Student: The target is a type II toxin-antitoxin system HicA family toxin from a Syntrophaceae bacterium, and the design is a 94-residue minibinder.

Target: MQISLERGAMICNRFLVFSLPFLFPSGTLSYVNKKQRKTLADIYEKPTRCDVSWRAVESLFKAIGADIFEGRGSRVSVVFDQRVLDIHKPHPSGEMKKYAVEKIRDFLAVIGVKP

Starting design: MILAIMRTVSMLRKARPKSSEEVISLYESIAEVLMYIKWLIRKLKKAKKSKKVIKSIKILKKLYKKLMKTRQKYRKPAWKVYKALHKKAKKAAA

Structure prediction before any mutation:
Amino acid sequence: MQISLERGAMICNRFLVFSLPFLFPSGTLSYVNKKQRKTLADIYEKPTRCDVSWRAVESLFKAIGADIFEGRGSRVSVVFDQRVLDIHKPHPSGEMKKYAVEKIRDFLAVIGVKP
Amino acid sequence: MILAIMRTVSMLRKARPKSSEEVISLYESIAEVLMYIKWLIRKLKKAKKSKKVIKSIKILKKLYKKLMKTRQKYRKPAWKVYKALHKKAKKAAA
Repeated sequence: MQISLERGAMICNRFLVFSLPFLFPSGTLSYVNKKQRKTLADIYEKPTRCDVSWRAVESLFKAIGADIFEGRGSRVSVVFDQRVLDIHKPHPSGEMKKYAVEKIRDFLAVIGVKP
Repeated sequence: MILAIMRTVSMLRKARPKSSEEVISLYESIAEVLMYIKWLIRKLKKAKKSKKVIKSIKILKKLYKKLMKTRQKYRKPAWKVYKALHKKAKKAAA
């Protein structure tokens, strides 16, 4: 198994990319459905919305290939491309605080995910 | 195309990572293939239905399930590595 080489590897920085006949469709948005694209647009909307749900954010992150790890209390860590975003999720059925939405927007911009 | 995906899934499931770098590399490679399989299923569902398309979707769903089990196996090890990298990054920025 030649797994140890992938960080220096080519397109998408994944050493298994060559074993598939087509390189992945361009960008992470190819994996995102209509509802998730709306959530992405809502996150980028200015002034910052106060009605973005954690469930919608979670769904979007999972769709783009991010992973979500729960910490103590309301803390969650979103991981993508070895970058970590630390945020607080609201209580169940709660909406994201504006500050959290802004942090998510900045993180998405850093990882190249835009509407 | 499905045969290449089957080989890739088999290879990823048999992998035995021996370092922190190999653990996150494998974990992320598995994630990439899972996303690709899910995308391909979505594309096939939009295609004209045939016995071949329906069979392909069933095979892909089984492969997704198997590979997801392997991803879960490495989830905690990967998280430990991510936490260590994140802590180092915070310290270097300070």

How does the binder sit?

Tutor: Its second helix lays Met35, Tyr36 and Trp39 against a hydrophobic patch around target Phe24 and Tyr31. Its third helix crosses the target's strands, around Asp67, Phe69 and Val79. All structures and binding effects here are computed, not measured. Each candidate edits the best binder so far, called the parent.

Student: What is the effect of arginine 42 to lysine? The arginine rests against target Tyr31.

Tutor: Neutral: predicted binding is about the same, and the parent stays. Lys42 has no stable partner and the binder shifts, suggesting that the arginine's contact contributes little.

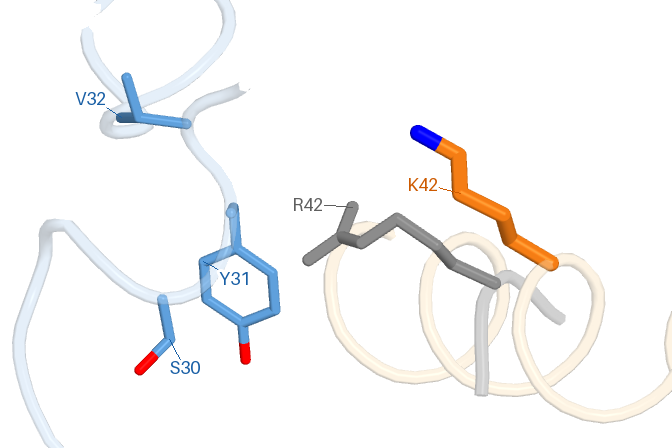
Arginine 42 to lysine, with the old side chain gray, the new one orange, and target Ser30, Tyr31 and Val32 blue. Dashes in these pictures mark polar contacts in a single prediction; only those that persist from model to model count as bonds in the text.

Student: Would arginine 75 to methionine bind better or worse? This third-helix arginine forms a salt bridge with target Asp67, hydrogen-bonds to the Ile68 backbone and touches Phe69.

Tutor: Far worse; predicted binding drops, and the binder cannot be placed reliably. Methionine could offer hydrophobic contact but neither polar interaction, which probably explains the loss.

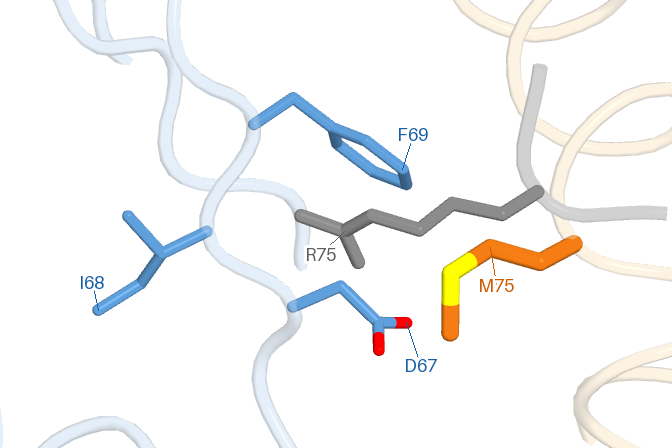
Arginine 75 to methionine, with target Asp67, Ile68 and Phe69.

Student: Are glutamate 32 to isoleucine, tryptophan 39 to tyrosine and arginine 42 to threonine tolerated together? Glu32 pairs with target Arg14, Trp39 touches target Pro25 and Tyr31, and Arg42 shares that tyrosine.

Tutor: No, predicted affinity is lost. No dependable pose emerges, so the cost cannot be traced to one edit.

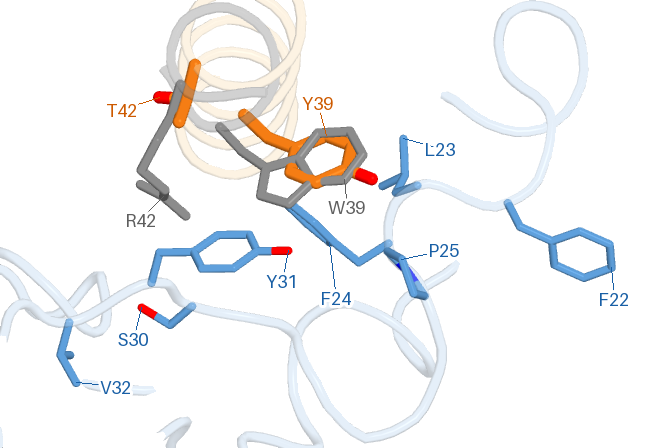
Tryptophan 39 to tyrosine and arginine 42 to threonine, with target Phe24, Pro25 and Tyr31.

Student: What does alanine 15 to serine do? This loop residue grazes target Ile3.

Tutor: Modelled binding is essentially unaltered, so the parent stays. The binder shifts and serine brushes target Phe15. The position seems peripheral.

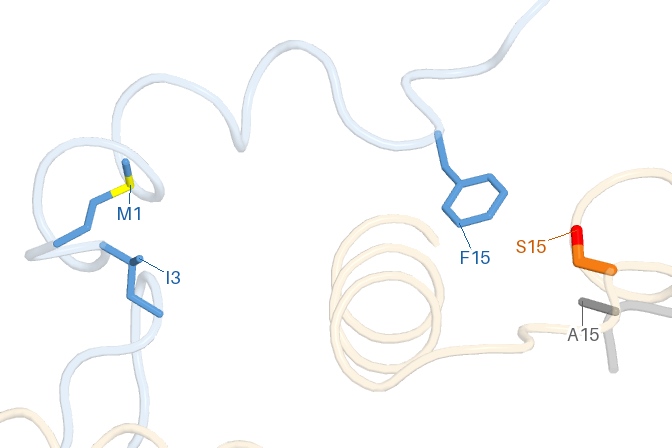
Alanine 15 to serine, with target Met1, Ile3 and Phe15.

Student: Should I order leucine 12 to isoleucine with tyrosine 82 to glycine? Leu12 has no regular partner, while Tyr82, on the third helix, meets target Phe69, Val79 and Gln82.

Tutor: This candidate is predicted to bind far worse, with no trustworthy pose. Glycine removes the ring and tends to destabilise helices, making it the likelier cause.

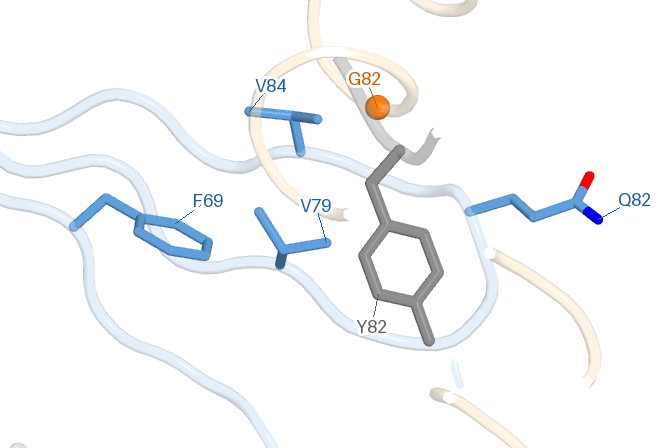
Tyrosine 82 to glycine, with target Phe69, Val79 and Gln82.

Student: Is tyrosine 36 to tryptophan tolerated? The tyrosine lies against target Leu20, Phe22 and Phe24.

Tutor: Yes, and predicted affinity even improves, so this becomes the parent. In a shifted pose, Trp36 contacts target Leu20, Pro21, Phe24 and Tyr31, and binder Trp39 also reaches Phe24. The larger ring probably fills this hydrophobic patch better.

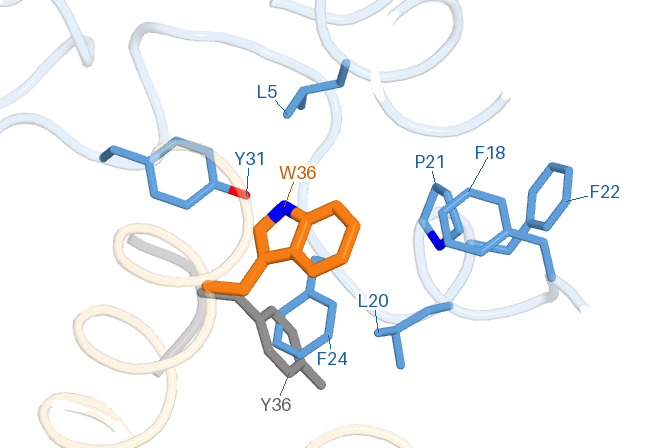
Tyrosine 36 to tryptophan, with target Leu20, Pro21, Phe24 and Tyr31.

Student: Characterise isoleucine 5 to alanine, arginine 42 to glutamine and tryptophan 79 to methionine. Ile5 touches target Phe24, Arg42 skims target Ser30 and Tyr31, and Trp79 covers target Phe69, Ser77 and Val79.

Tutor: Strongly unfavourable: predicted binding suffers and the placement becomes uncertain. Losing the broad ring over the strands is a plausible cause, though that edit is not isolated.

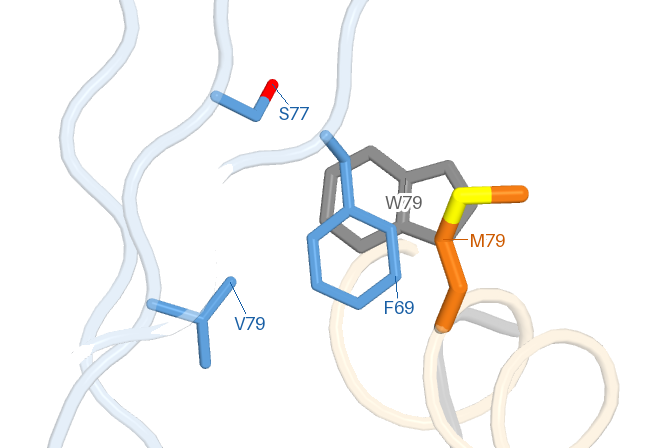
Tryptophan 79 to methionine, with target Phe69, Ser77 and Val79.

Student: Is binding better or worse with methionine 11 to asparagine, tryptophan 36 to tyrosine and arginine 42 to threonine? Met11 touches target Phe15, Trp36 fills the hydrophobic patch, and Arg42 skims its edge.

Tutor: Far worse, by prediction. The binder moves, Asn11 and Thr42 lack lasting contacts, and Tyr36 reaches only target Leu23 and Phe24. Reduced hydrophobic coverage may be responsible.

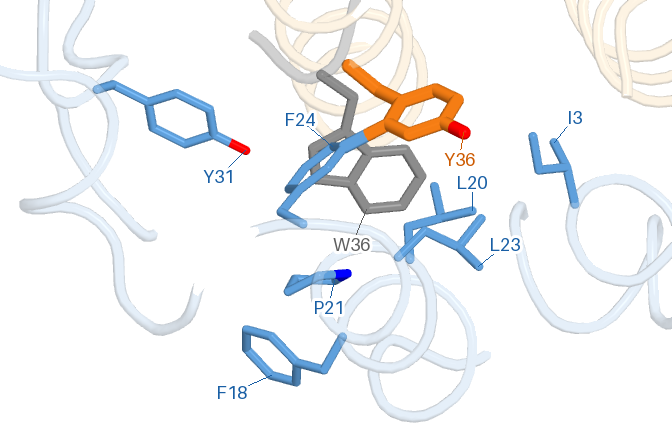
Tryptophan 36 to tyrosine, with target Leu20, Leu23, Phe24 and Tyr31.

Student: Does the binder tolerate glutamate 32 to lysine with alanine 89 to arginine? Glu32 now just grazes target Ser4, and Ala89, on the third helix, has no consistent contact.

Tutor: Yes, computed affinity rises, and both edits carry forward. Arg89 hydrogen-bonds to the backbone of target Gln82, while Lys32 has no stable partner. As the pose shifts, Trp36 gains a hydrogen bond to target Tyr31. Arginine's reach may help, but either edit could contribute.

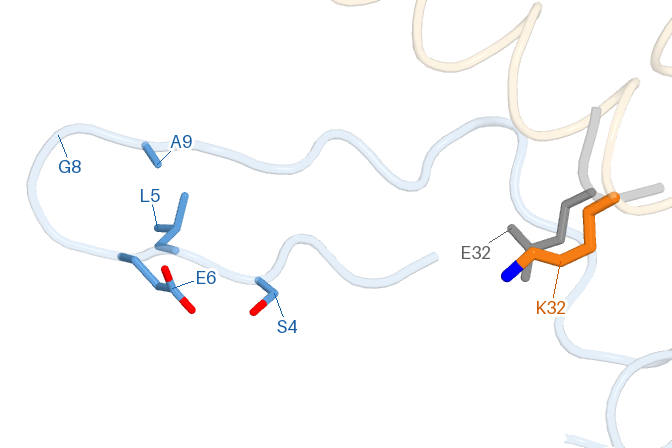
Glutamate 32 to lysine, with target Ser4, Leu5 and Glu6.

Student: What follows from leucine 26 to serine, tyrosine 27 to methionine and tyrosine 82 to arginine? Leu26 touches target Phe15, Tyr27 hydrogen-bonds to target Asp67, and both tyrosines meet target Phe69.

Tutor: Predicted binding suffers badly, and no reliable pose remains. Two rings and a hydrogen bond disappear from the strand contact, which probably matters, although the edits cannot be separated.

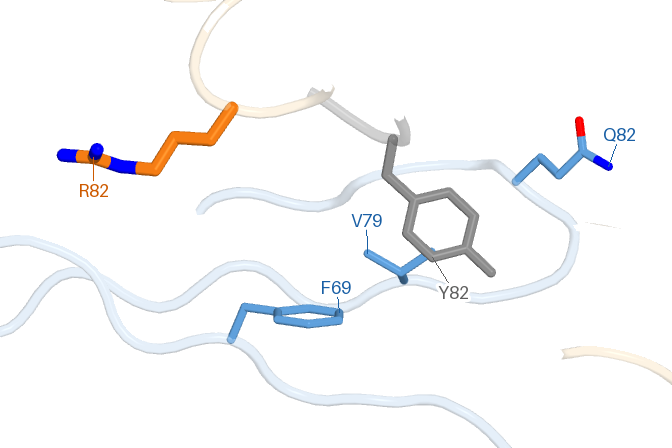
Tyrosine 82 to arginine, overlaid on the parent's pose, with target Phe69, Val79 and Gln82.

Student: Is tryptophan 36 to tyrosine with tryptophan 39 to tyrosine worth ordering? Both tryptophans contact target Phe24 and Tyr31.

Tutor: Expected binding drops sharply. The binder shifts, leaving Tyr36 against target Leu23 and Phe24, and Tyr39 against only target Tyr31. Shrinking both rings seems to leave the patch poorly covered.

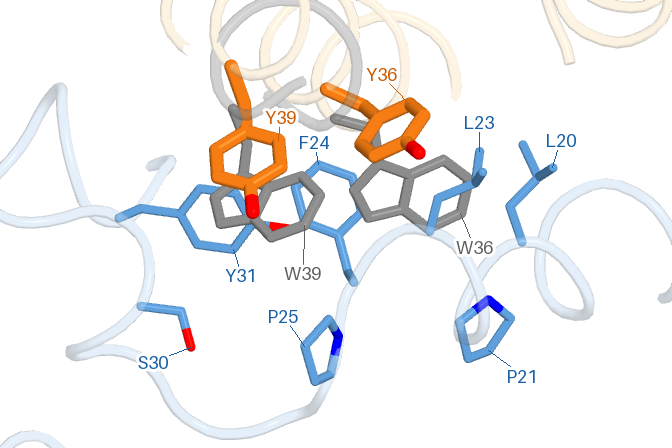
Tryptophans 36 and 39 to tyrosine, with target Leu23, Phe24, Pro25 and Tyr31.

Student: Is tryptophan 39 to leucine tolerated alone? The ring spans target Phe24, Pro25 and Tyr31.

Tutor: No, much predicted affinity is lost. Leucine keeps only target Tyr31, and binder Trp36 stops nestling against that residue. A flat aromatic face probably spans this surface better than a short branched chain.

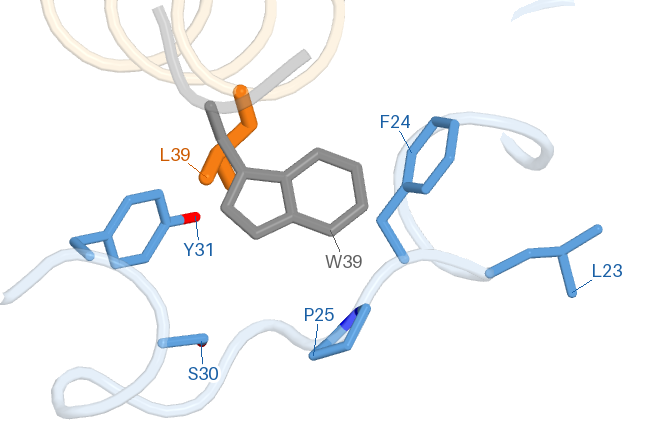
Tryptophan 39 to leucine, with target Phe24, Pro25 and Tyr31.

Student: Characterise methionine 35 to lysine, tryptophan 39 to tyrosine and arginine 42 to threonine. Met35 touches target Tyr31, Ile64 and Gly65, Trp39 spans the patch, and Arg42 skims its edge.

Tutor: Very unfavourable for modelled binding. The pose changes, with Lys35 keeping only target Tyr31 and Tyr39 only target Pro25. A charge in methionine's hydrophobic site may be costly, though it is never tried alone.

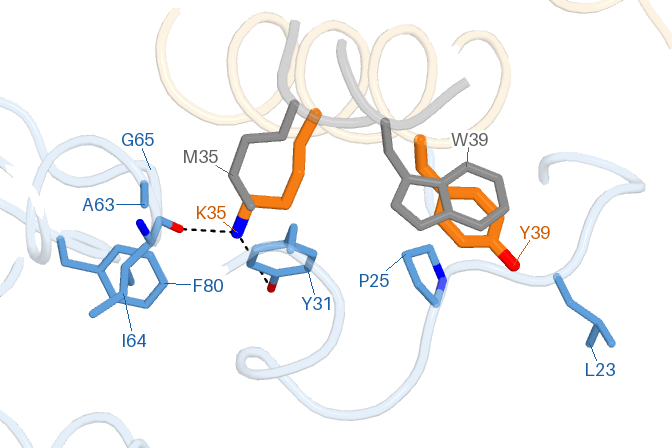
Methionine 35 to lysine and tryptophan 39 to tyrosine, with target Pro25, Tyr31, Ile64 and Gly65.

Student: Better or worse with alanine 31 to threonine, tryptophan 39 to tyrosine and arginine 71 to lysine? Binder Ala31 has no firm contact, Trp39 spans the patch, and Arg71 pairs with target Asp67.

Tutor: Better; predicted binding improves, and this candidate becomes the parent. Thr31 reaches target Gly65, Tyr39 retains target Phe24, Pro25 and Tyr31, and Lys71 preserves the salt bridge. Threonine's added contact may help, but the credit belongs to the set.

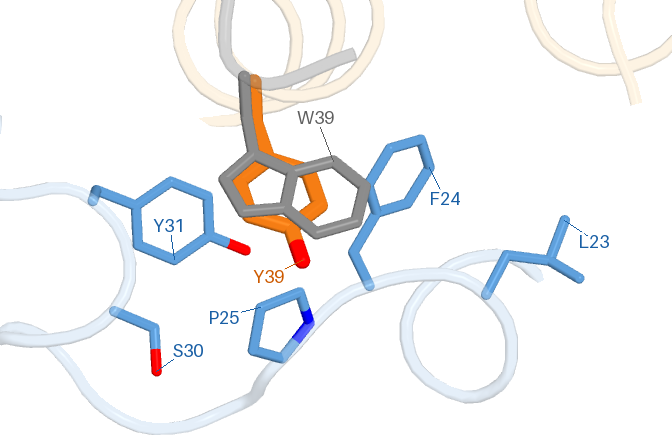
Tryptophan 39 to tyrosine, with target Phe24, Pro25 and Tyr31.

Student: Are glutamate 21 to methionine, glutamate 28 to leucine and tyrosine 39 to tryptophan tolerated? The glutamates lightly brush target Met10 and Gln82 respectively, and Tyr39 covers the patch.

Tutor: No, computed affinity falls. Met21 grazes target Gln82, Leu28 grazes target Asp81, and Trp39 keeps the tyrosine's partners. These contacts do not explain the loss.

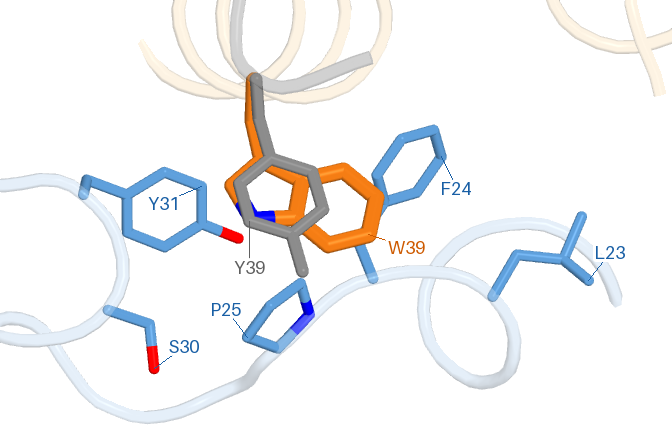
Tyrosine 39 to tryptophan, with target Phe24, Pro25 and Tyr31.

Student: What is the effect of glutamate 21 to tyrosine, isoleucine 24 to tyrosine and glutamate 28 to aspartate? Ile24 rests on target Gln82, between those lightly engaged glutamates.

Tutor: Strongly unfavourable for predicted binding. Tyr24 hydrogen-bonds to target Gln82, but the binder shifts: its Met1 leaves target Leu23 and Phe24, and Trp36 leaves target Leu20. Added bulk may lever it away from the patch.

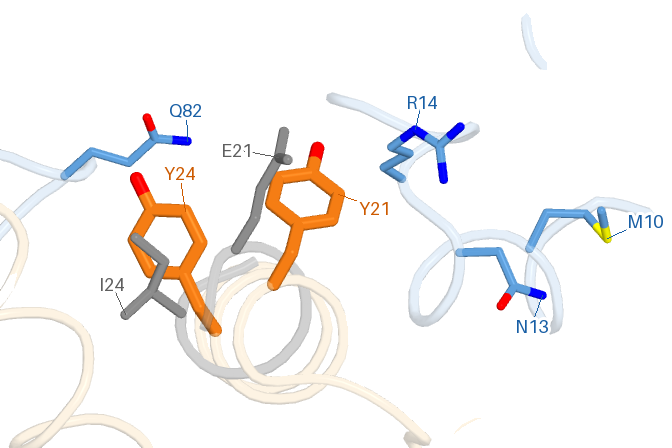
Glutamate 21 and isoleucine 24 to tyrosine, with target Met10, Asn13 and Gln82.

Student: Should I order arginine 75 to valine? The arginine still engages target Asp67, Ile68 and Phe69.

Tutor: It is expected to bind far worse. Valine merely brushes target Phe69, without the salt bridge or backbone hydrogen bond. As with methionine, the missing polar interactions are the likely reason.

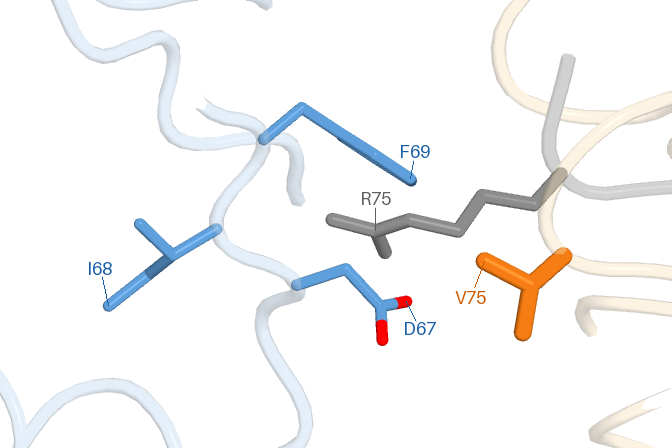
Arginine 75 to valine, with target Asp67, Ile68 and Phe69.

Student: Is serine 29 to threonine with tryptophan 36 to tyrosine tolerated? Ser29 grazes target Asn13, and Trp36 contacts target Leu20, Pro21, Phe24 and Tyr31.

Tutor: No, predicted affinity declines. In the altered pose, Thr29 has no lasting contact and Tyr36 meets only target Leu23. This fits the earlier advantage of tryptophan as a single edit.

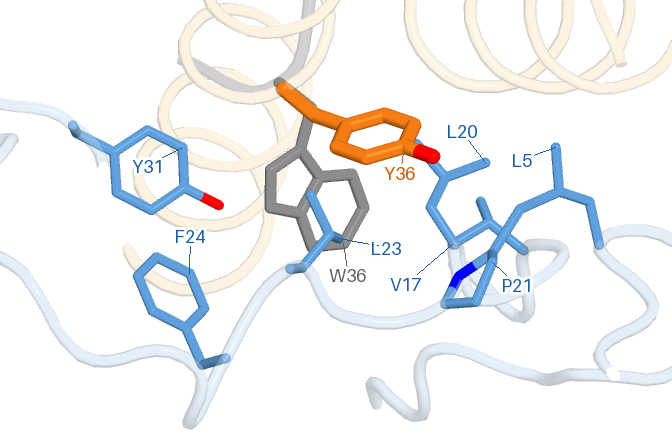
Tryptophan 36 to tyrosine, with target Leu20, Pro21, Leu23, Phe24 and Tyr31.

Student: Which design comes out best?

Tutor: The one carrying alanine 31 to threonine, glutamate 32 to lysine, tyrosine 36 to tryptophan, tryptophan 39 to tyrosine, arginine 71 to lysine and alanine 89 to arginine. It is predicted to bind far better than the start, with a confidently modelled interface.

Final design: MILAIMRTVSMLRKARPKSSEEVISLYESITKVLMWIKYLIRKLKKAKKSKKVIKSIKILKKLYKKLMKTKQKYRKPAWKVYKALHKKRKKAAA

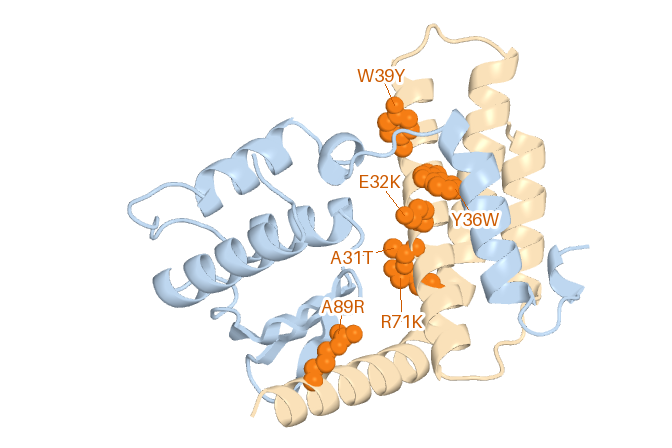
The final complex, with the target pale blue, the binder pale orange and side chains that differ from the start as orange spheres.

Student: What does this target want from a binder?

Tutor: At the patch around target Leu20, Phe24 and Tyr31, the predictions favour tryptophan at binder position 36 and an aromatic ring at 39, with Met35 alongside. Over the strands, they favour Arg75 reaching target Asp67 and the Ile68 backbone. Binder Tyr27 and a positive charge at 71 also engage that aspartate, while Trp79 and Tyr82 cover target Phe69 and Val79. Thr31 and Arg89 add contacts too, but of these positions only 36, 39 and 75 are tested by single edits.

The predictions argue against tyrosine at 36, leucine at 39 and hydrophobic replacements at 75. More tentatively, they discourage a charge at 35, removing the rings at 79 and 82, and adding bulky rings at 21 and 24.